# Fitting a minibinder to an arginine-rich glycosyltransferase surface

This site asks a binder to handle charge and exposed hydrophobic surface together. Arginines, which favor acidic partners, share its loops with tryptophans, histidines and prolines, which reward close shape matching. The target is a glycosyltransferase 2-like domain-containing protein from Candidatus Marinimicrobia, and the binder is a 74-residue helical minibinder. Nothing here is measured in a lab: the structures and the effects of the edits are all computer predictions.

Target sequence: MSNTNSSVYLLTRTHNRPENFQRCLESVSQQTVLPRWIIISDDPVDTYIDAATIPHQVYRPTPRKPCWWIRHHNPFNAYFNEALALIPDGHFIIYLDDDDILLDNTWVETILQKDCDVLIGKFQLGSAHQNRVIGEKLERGKIGGSCVAVRSEIARRHPWPRRGGGDFMFLQSLAKRYTFTWHAEIVAGVQENLGHSWGRRKSY

Starting binder: MNLEEVKEYFKDKSVDEVIKEGNNIYDDLIEAIQELIKNLDKEDKEYTLDLIKLYLEDLKEITKYQVEVIKDKQ

The predicted pose of the binder on its target:
Amino acid sequence: MSNTNSSVYLLTRTHNRPENFQRCLESVSQQTVLPRWIIISDDPVDTYIDAATIPHQVYRPTPRKPCWWIRHHNPFNAYFNEALALIPDGHFIIYLDDDDILLDNTWVETILQKDCDVLIGKFQLGSAHQNRVIGEKLERGKIGGSCVAVRSEIARRHPWPRRGGGDFMFLQSLAKRYTFTWHAEIVAGVQENLGHSWGRRKSY
Amino acid sequence: MNLEEVKEYFKDKSVDEVIKEGNNIYDDLIEAIQELIKNLDKEDKEYTLDLIKLYLEDLKEITKYQVEVIKDKQ
């Protein structure tokens, strides 16, 4: 039975990237049903978050330091895992960093209408990746964390590993227990010519 | 990074700085293991064990690089 009190929580990480964040915000603001937005910032002076024009909550984790000499170490995945403690059971989680945007204005509404545990939408890569669309199969490089909508209690039991490709490992762990419902539409995408992904962030 | 790149990264850093950066990773991975245990579902034990093994291999790699860099400085 669908829980009519369910919401979609959107988890967005941002760090000293007001231009990326503004484009991310604009895309979220276009949703037909707004998500409950948790904005995660590990920079205490990111005042641009306070100017966000739609309802949101801010989570400020203790800043983590990447290890540059162990390439596969990605401590920033912990921020998503920590933010899940703020979210009760019975909701949906979507992940969208500040260098990405939502491309389907009905994505949140669509998630609320599905009766499934794990829903996978497609993601539009940029020109550096020949404008490929991913989210069509569970294969490294062909799916990512911004493709998934997952129930909050499930996401909490499947933390993102603190490694590069942690989103893929998270999805692999989900697929061992849950059947994926594959959505045919592109729901999110990368912002062209802007910044580095969170997994390649070099400074604190 | 490979070992040569790691040595170049630490070229102008002290032995104490090499140890400190290694300790930050140790602390993060220990916390990651605690996170897995906190959220453990009985049916997810295999996944949890796989990740613990993976983190232990990461710690082993960290230690190997620390030893080689410290040896190179002495």
């Amino acid at each position: 039975m669908s829980n009519t009190n369910s919401s979609v929580y959107l988890l967005t990480r941002t760090h000293n990237r007001p231009e990326n964040f503004q484009r991310c915000l604009e895309s979220v603001s276009q949703q037909t049903v707004l998500p409950r937005w948790i904005i995660i910032s590990d920079d205490p002076v990111d005042t641009y978050i306070d100017a966000a024009t739609i309802p949101h909550q801010v989570y400020r984790p203790t800043p983590r330091k990447p290890c540059w000499w162990i390439r596969h170490h990605n401590p920033f995945n912990a921020y998503f895992n920590e933010a899940l403690a703020l979210i009760p059971d019975g909701h949906f989680i979507i992940y969208l960093d500040d260098d990405d945007i939502l491309l389907d204005n009905t994505w949140v509404e669509t998630i609320l209408q599905k009766d499934c545990d794990v829903l996978i939408g497609k993601f539009q890569l940029g020109s550096a990746h020949q404008n490929r669309v991913i989210g069509e199969k569970l294969e490294r490089g062909k799916i990512g964390g911004s493709c998934v909508a997952v129930r909050s209690e499930i996401a909490r039991r499947h933390p993102w590993p603190r490694r590069g490709g942690g989103d893929f490992m998270f999805l692999q762990s989900l697929a061992k227990r849950y059947t994926f419902t594959w959505h045919a539409e592109i729901v999110a995408g990368v912002q062209e010519n802007l910044g580095h992904s969170w997994g390649r962030r070099k400074s604190y | 990074m490979n070992l040569e790149e790691v040595k170049e990264y630490f070229k102008d850093k002290s032995v104490d700085e090499v140890i400190k950066e290694g300790n930050n990773i140790y602390d993060d991975l220990i916390e990651a293991i605690q996170e897995l245990i906190k959220n453990l579902d009985k049916e997810d034990k295999e996944y949890t064990l796989d990740l613990i093994k993976l983190y232990l291999e990461d710690l082993k790699e960290i230690t190997k690089y620390q030893v080689e860099v410290i040896k190179d400085k002495q």

All edits are to the binder. Each mutant is built on the best design so far, called the baseline, and compared with it.

## Y9→I and N39→Y

Y9, in the binder's first helix, rests against target W68. N39, in the second, only grazes target R156 and R157. Predicted binding is much weaker with the two edits, and the starting design remains the baseline.

The mutant cannot be placed reliably on the target. Losing an aromatic partner for the tryptophan could hurt, as could crowding the arginines with a new ring.

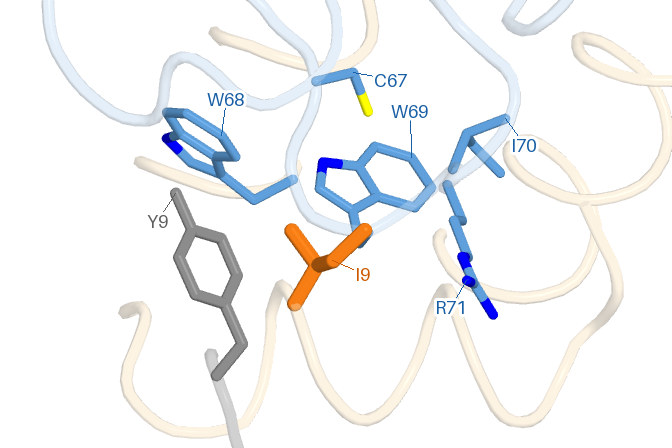
Y9→I laid onto the baseline's pose near target W68 and W69, with the old side chain gray, the new one orange and target residues blue. Here and below, any dashes link polar atoms that lie close in one sampled model; a bond that most other predictions lack is treated as absent in the text.

## L54→Y and Y65→W

Both edits put larger side chains on the third helix, where L54 touches target R163 and Y65 touches target W69. The mutant comes out behind in the prediction and is dropped.

Y54 keeps R163 and reaches target M169, as does binder Y47. W65 stays on W69, but binder I62 loses it. The bigger rings may displace existing packing even as they add some.

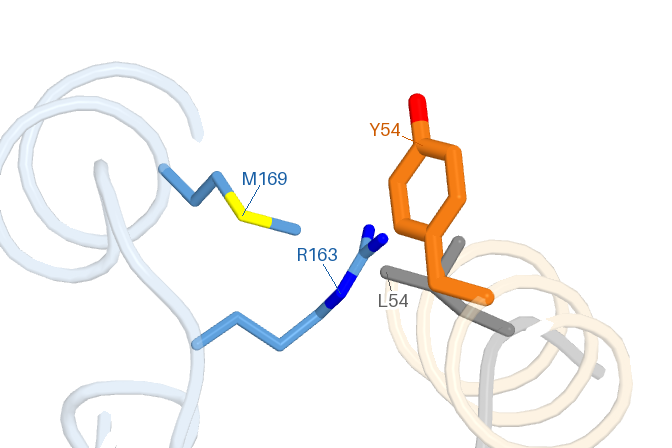
L54→Y beside target R163 and M169.

## L51→N and L54→A

These third-helix leucines cover target P161 and R163, respectively. With one made polar and the other trimmed, computed binding goes down, so the leucines stay.

N51 still meets the proline, while A54 touches the arginine and hydrogen-bonds to it through the backbone. The partners survive, but the new side chains probably bury less nonpolar surface against them.

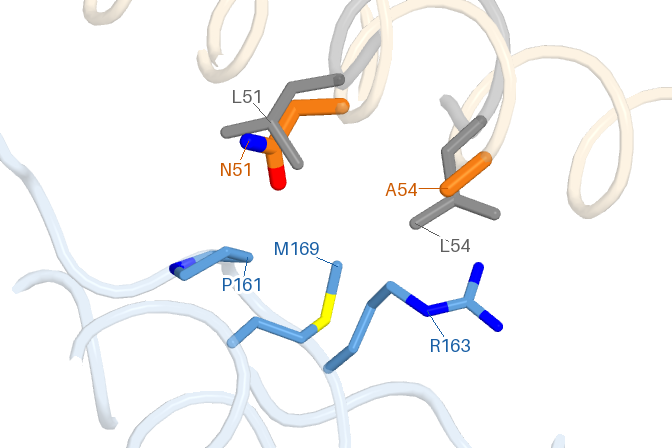
L51→N and L54→A with target P161, R163 and M169.

## V6→F and L36→Y

V6 in the first helix contacts target W69, and L36 in the second just brushes target P159. This mutant is expected to be a much weaker binder and is not kept.

No dependable binding arrangement emerges. The rings may not fit between the binder's helices or against the target, though there are no contacts to confirm this.

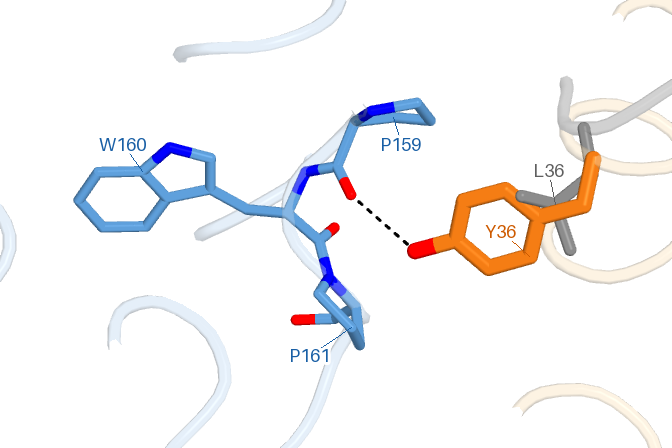
L36→Y near target P159, W160 and P161.

## D28→E and L54→Y

D28, in the second helix, forms salt bridges with target R64 and R162, a hydrogen bond to target H73 and a backbone hydrogen bond to R162. L54 lies along target R163. Predicted affinity is far lower, leaving the baseline unchanged.

The complex has no trustworthy geometry. Since the earlier mutant with Y54 still docked, suspicion falls on E28, whose extra methylene could push the carboxylate out of its network. Neither edit is tested alone, however.

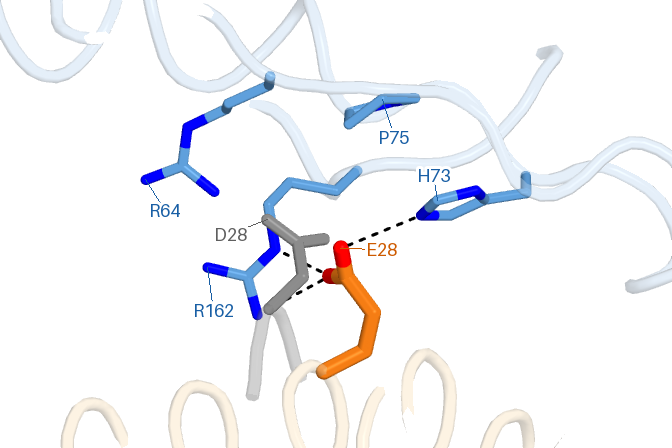
D28→E among target R64, H73, P75 and R162.

## N39→Y and Y55→D

N39 has only a glancing contact with target R156 and R157. Y55, in the third helix, lies against target P161 and R163 and hydrogen-bonds to the backbone of target R162. The pair weakens predicted binding and is discarded.

Where the binder sits becomes uncertain. Aspartate has the charge to suit an arginine-rich surface, but it lacks tyrosine's reach and cannot cover a proline as a ring does. Y39, present in an earlier losing mutant, may also be responsible.

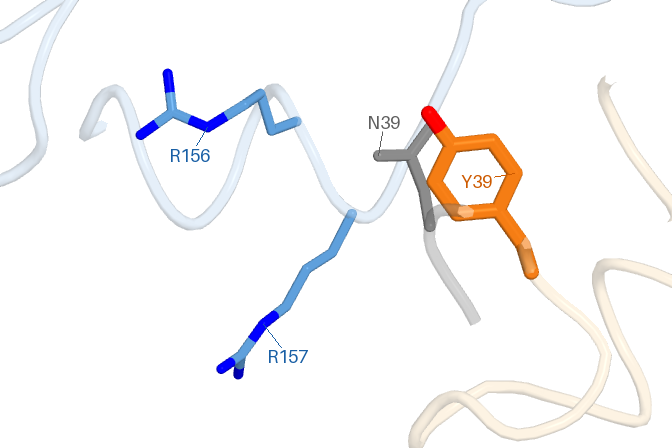
N39→Y next to target R156 and R157.

## L29→K and A32→G

Both positions are in the second helix. L29 has no consistent target contact, and A32 touches target R162. Computed binding goes up sharply, and this mutant becomes the baseline.

K29 hydrogen-bonds to the backbone of target H72 and R162 and lies against target H73, which binder D28 now also rests on. G32 hardly reaches R162. A lysine can plausibly suit this positive surface because its amine finds backbone carbonyls. Removing the alanine methyl may also make room, so the credit belongs to the pair.

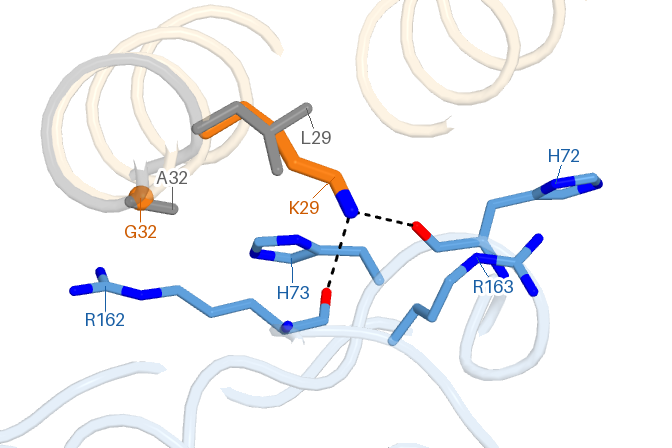
L29→K and A32→G with target H72, H73, R162 and R163.

## V6→I and L51→T

V6 contacts target W69 from the first helix, and L51 contacts target P161 from the third. The mutant falls far behind in the prediction, and neither edit is retained.

Its placement is too uncertain for contacts to be read. Threonine, like asparagine before it, is a more polar cover for the proline, and isoleucine, like phenylalanine, enlarges position 6. Either could explain the loss.

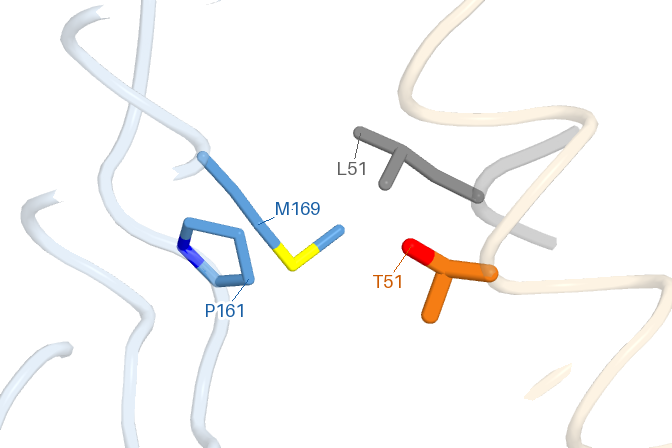
L51→T near target P161 and M169.

## E31→D and D58→Q

E31, in the second helix, bridges to target R64 and R162, close to the like-charged target E82. D58, in the third, hydrogen-bonds to target H72 and forms a salt bridge with target R163. Predicted affinity drops steeply, so the baseline stands.

D31 keeps the glutamate's partners, whereas Q58 makes no lasting contact, and binder K29 no longer rests on target H73. Losing the charge at 58 is the likelier cause.

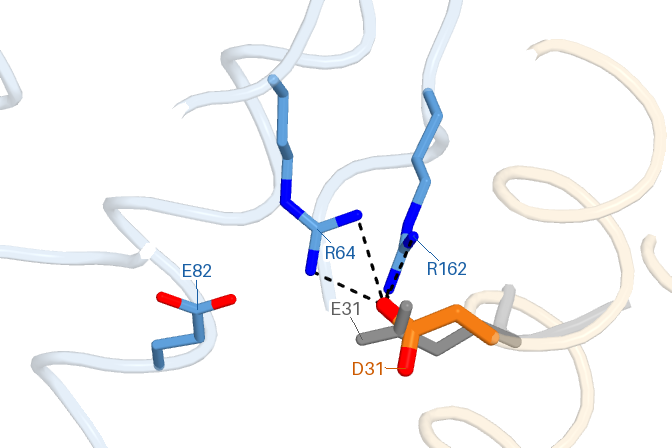
E31→D with target R64, E82 and R162.

## E61→G and Q66→E

Toward the end of the third helix, E61 leans on target H72 and Q66 on target W69. The result is expected to be a far weaker binder and is set aside.

Neither new residue holds a target contact, and binder I25 and D28 lose their packing against target H73. Glycine removes a side chain and may loosen the helix, while a charged glutamate may be harder to bury beside tryptophan.

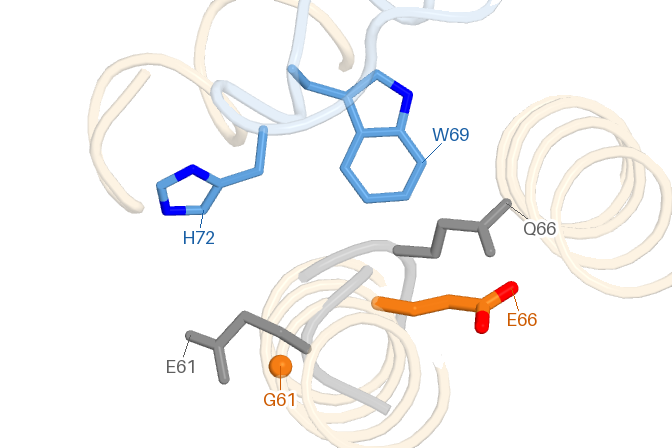
E61→G and Q66→E near target W69 and H72.

## K29→Q and E31→Q

These edits neutralize two second-helix residues. K29 bonds to the backbone of target H72 and R162 and touches target H73, while E31 pairs with target R64 and R162. Computed binding goes down by a wide margin, and both charges are kept.

Q29 loses the backbone bonds and scarcely meets H73. Q31 still reaches the arginines, but through hydrogen bonds in place of salt bridges. The shorter reach at 29 and the missing charges probably outweigh any relief from repulsion by target E82.

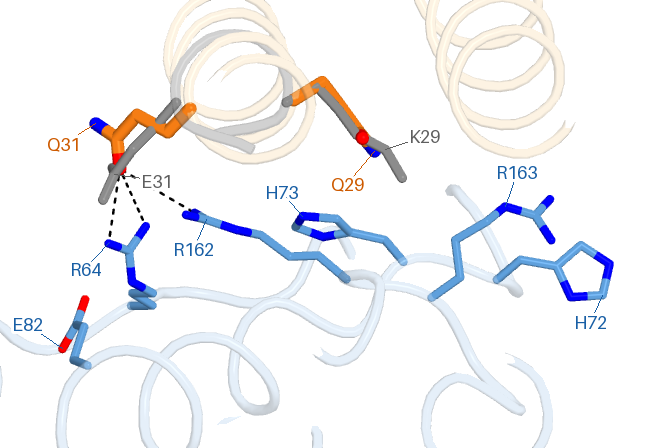
K29→Q and E31→Q among target R64, H72, H73, E82, R162 and R163.

## E43→T and I62→M

E43, in the loop after the second helix, forms a salt bridge with target R177. I62, in the third helix, touches target W69 and H72. Predicted binding is much stronger, making this the new baseline.

T43 trades the salt bridge for close contact with target R157 and P159. M62 meets target W68 and W69, and binder E21 and I25 also pick up W68, while V6 and I25 leave W69. A compact loop residue and a flexible methionine may let the surfaces settle together, though their separate shares are unknown.

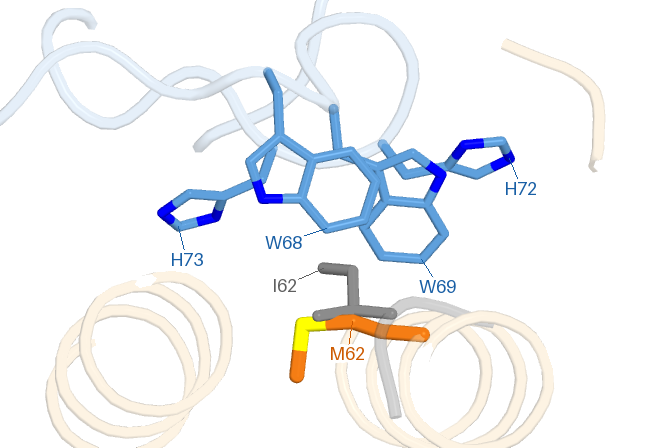
I62→M with target W68, W69, H72 and H73.

## E5→K and G22→F

Neither E5 in the first helix nor G22 in the second has a regular target contact. This mutant comes out ahead in the prediction and takes over as the baseline.

K5 lies against target W68, and F22 against target W69. Binder V6, Y9 and F10 gain contact with W69, while V6, F10 and E21 give up W68. The phenylalanine seems to help enclose W69, and lysine's long, positively charged side chain suits an indole face. Either edit or both could supply the gain.

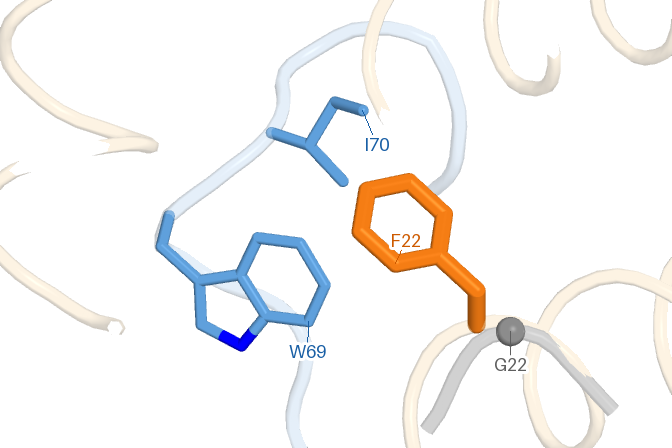
G22→F beside target W69 and I70.

## N24→D and M62→L

N24, in the second helix, touches target K65. In the current baseline, M62 sits against target I70 and H72. Predicted affinity is essentially unchanged, and the edits are not adopted.

L62 keeps the same partners. D24 adds a salt bridge to K65, but binder K20 now lies near that same positive charge, and binder K29 loses a hydrogen bond to target H73. These effects may cancel.

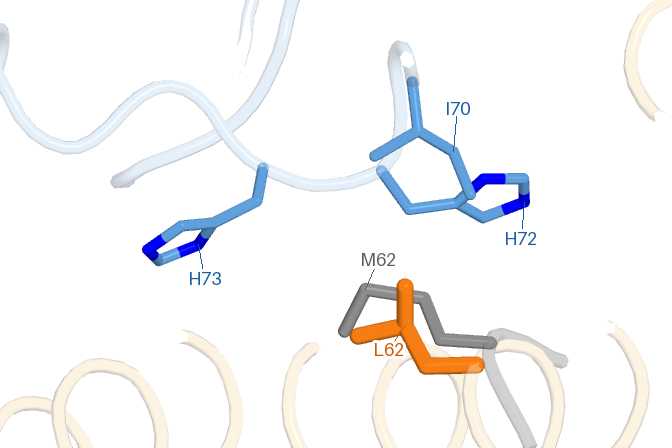
M62→L with target I70, H72 and H73.

## Y47→F and D58→Y

In the third helix, Y47 contacts target H158, P159 and S173 and hydrogen-bonds to the P159 backbone. D58 touches target H72 and forms a salt bridge with target R163. Computed binding goes down heavily, and the baseline is retained.

No credible docked structure results. Phenylalanine lacks the hydroxyl that can bond to the backbone, and tyrosine at 58, like glutamine earlier, lacks the charge for R163. Both are plausible causes.

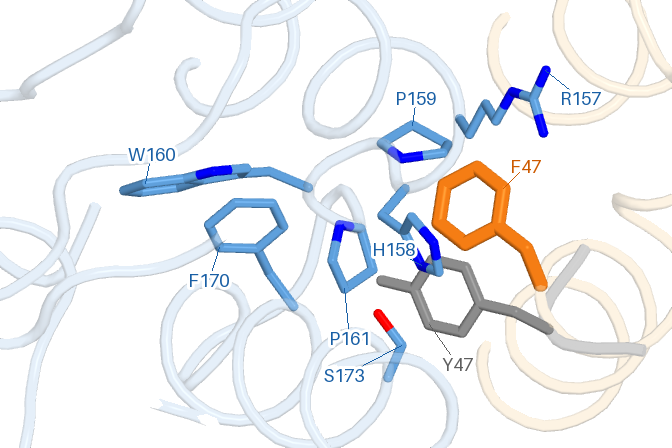
Y47→F laid onto the baseline's pose near target H158, P159 and S173.

## What this target wants from a binder

The best design carries E5→K, G22→F, L29→K, A32→G, E43→T and I62→M. Its interface is modelled with confidence, and its predicted binding is far stronger than the starting design's.

Final binder: MNLEKVKEYFKDKSVDEVIKEFNNIYDDKIEGIQELIKNLDKTDKEYTLDLIKLYLEDLKEMTKYQVEVIKDKQ

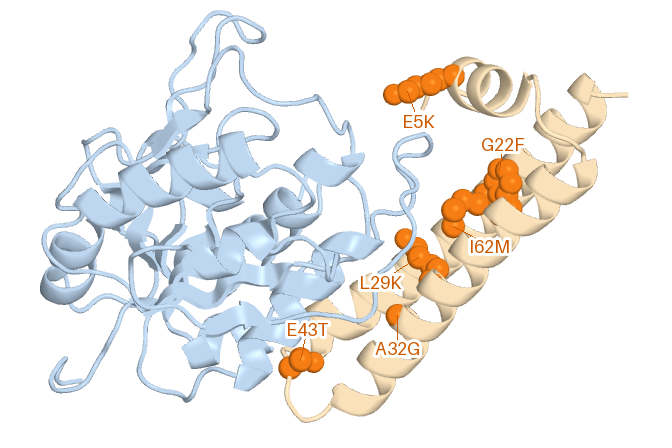
The whole final complex, with the target pale blue, the binder pale orange and side chains that differ from the start as orange spheres.

Because edits come in pairs, the preferences at single positions are inferences. For the target's arginines, the predictions favor well-placed acids: binder D28 and E31 for R64 and R162, and binder D58 for R163. Beside them, they favor a lysine at 29 that reaches the target backbone, accompanied by glycine at 32.

Around target W68 and W69, they favor nonpolar enclosure by binder V6, Y9, F10, F22 and I25, with K5 alongside. Methionine or leucine appears to serve at 62, against target I70 and H72, which binder E61 also flanks. Along the target stretch from R157 to R163, the favored partners are a compact threonine at 43, leucines at 51 and 54, and tyrosines at 47 and 55 that combine packing with backbone hydrogen bonds.

The predictions argue against lengthening binder D28, neutralizing positions 29, 31 or 58, making 51 polar, stripping the side chain from 61, or adding bulk at 6, 36, 39, 54 or 65. An extra contact or salt bridge does not by itself raise predicted affinity, so each one is best judged alongside the interactions it disturbs.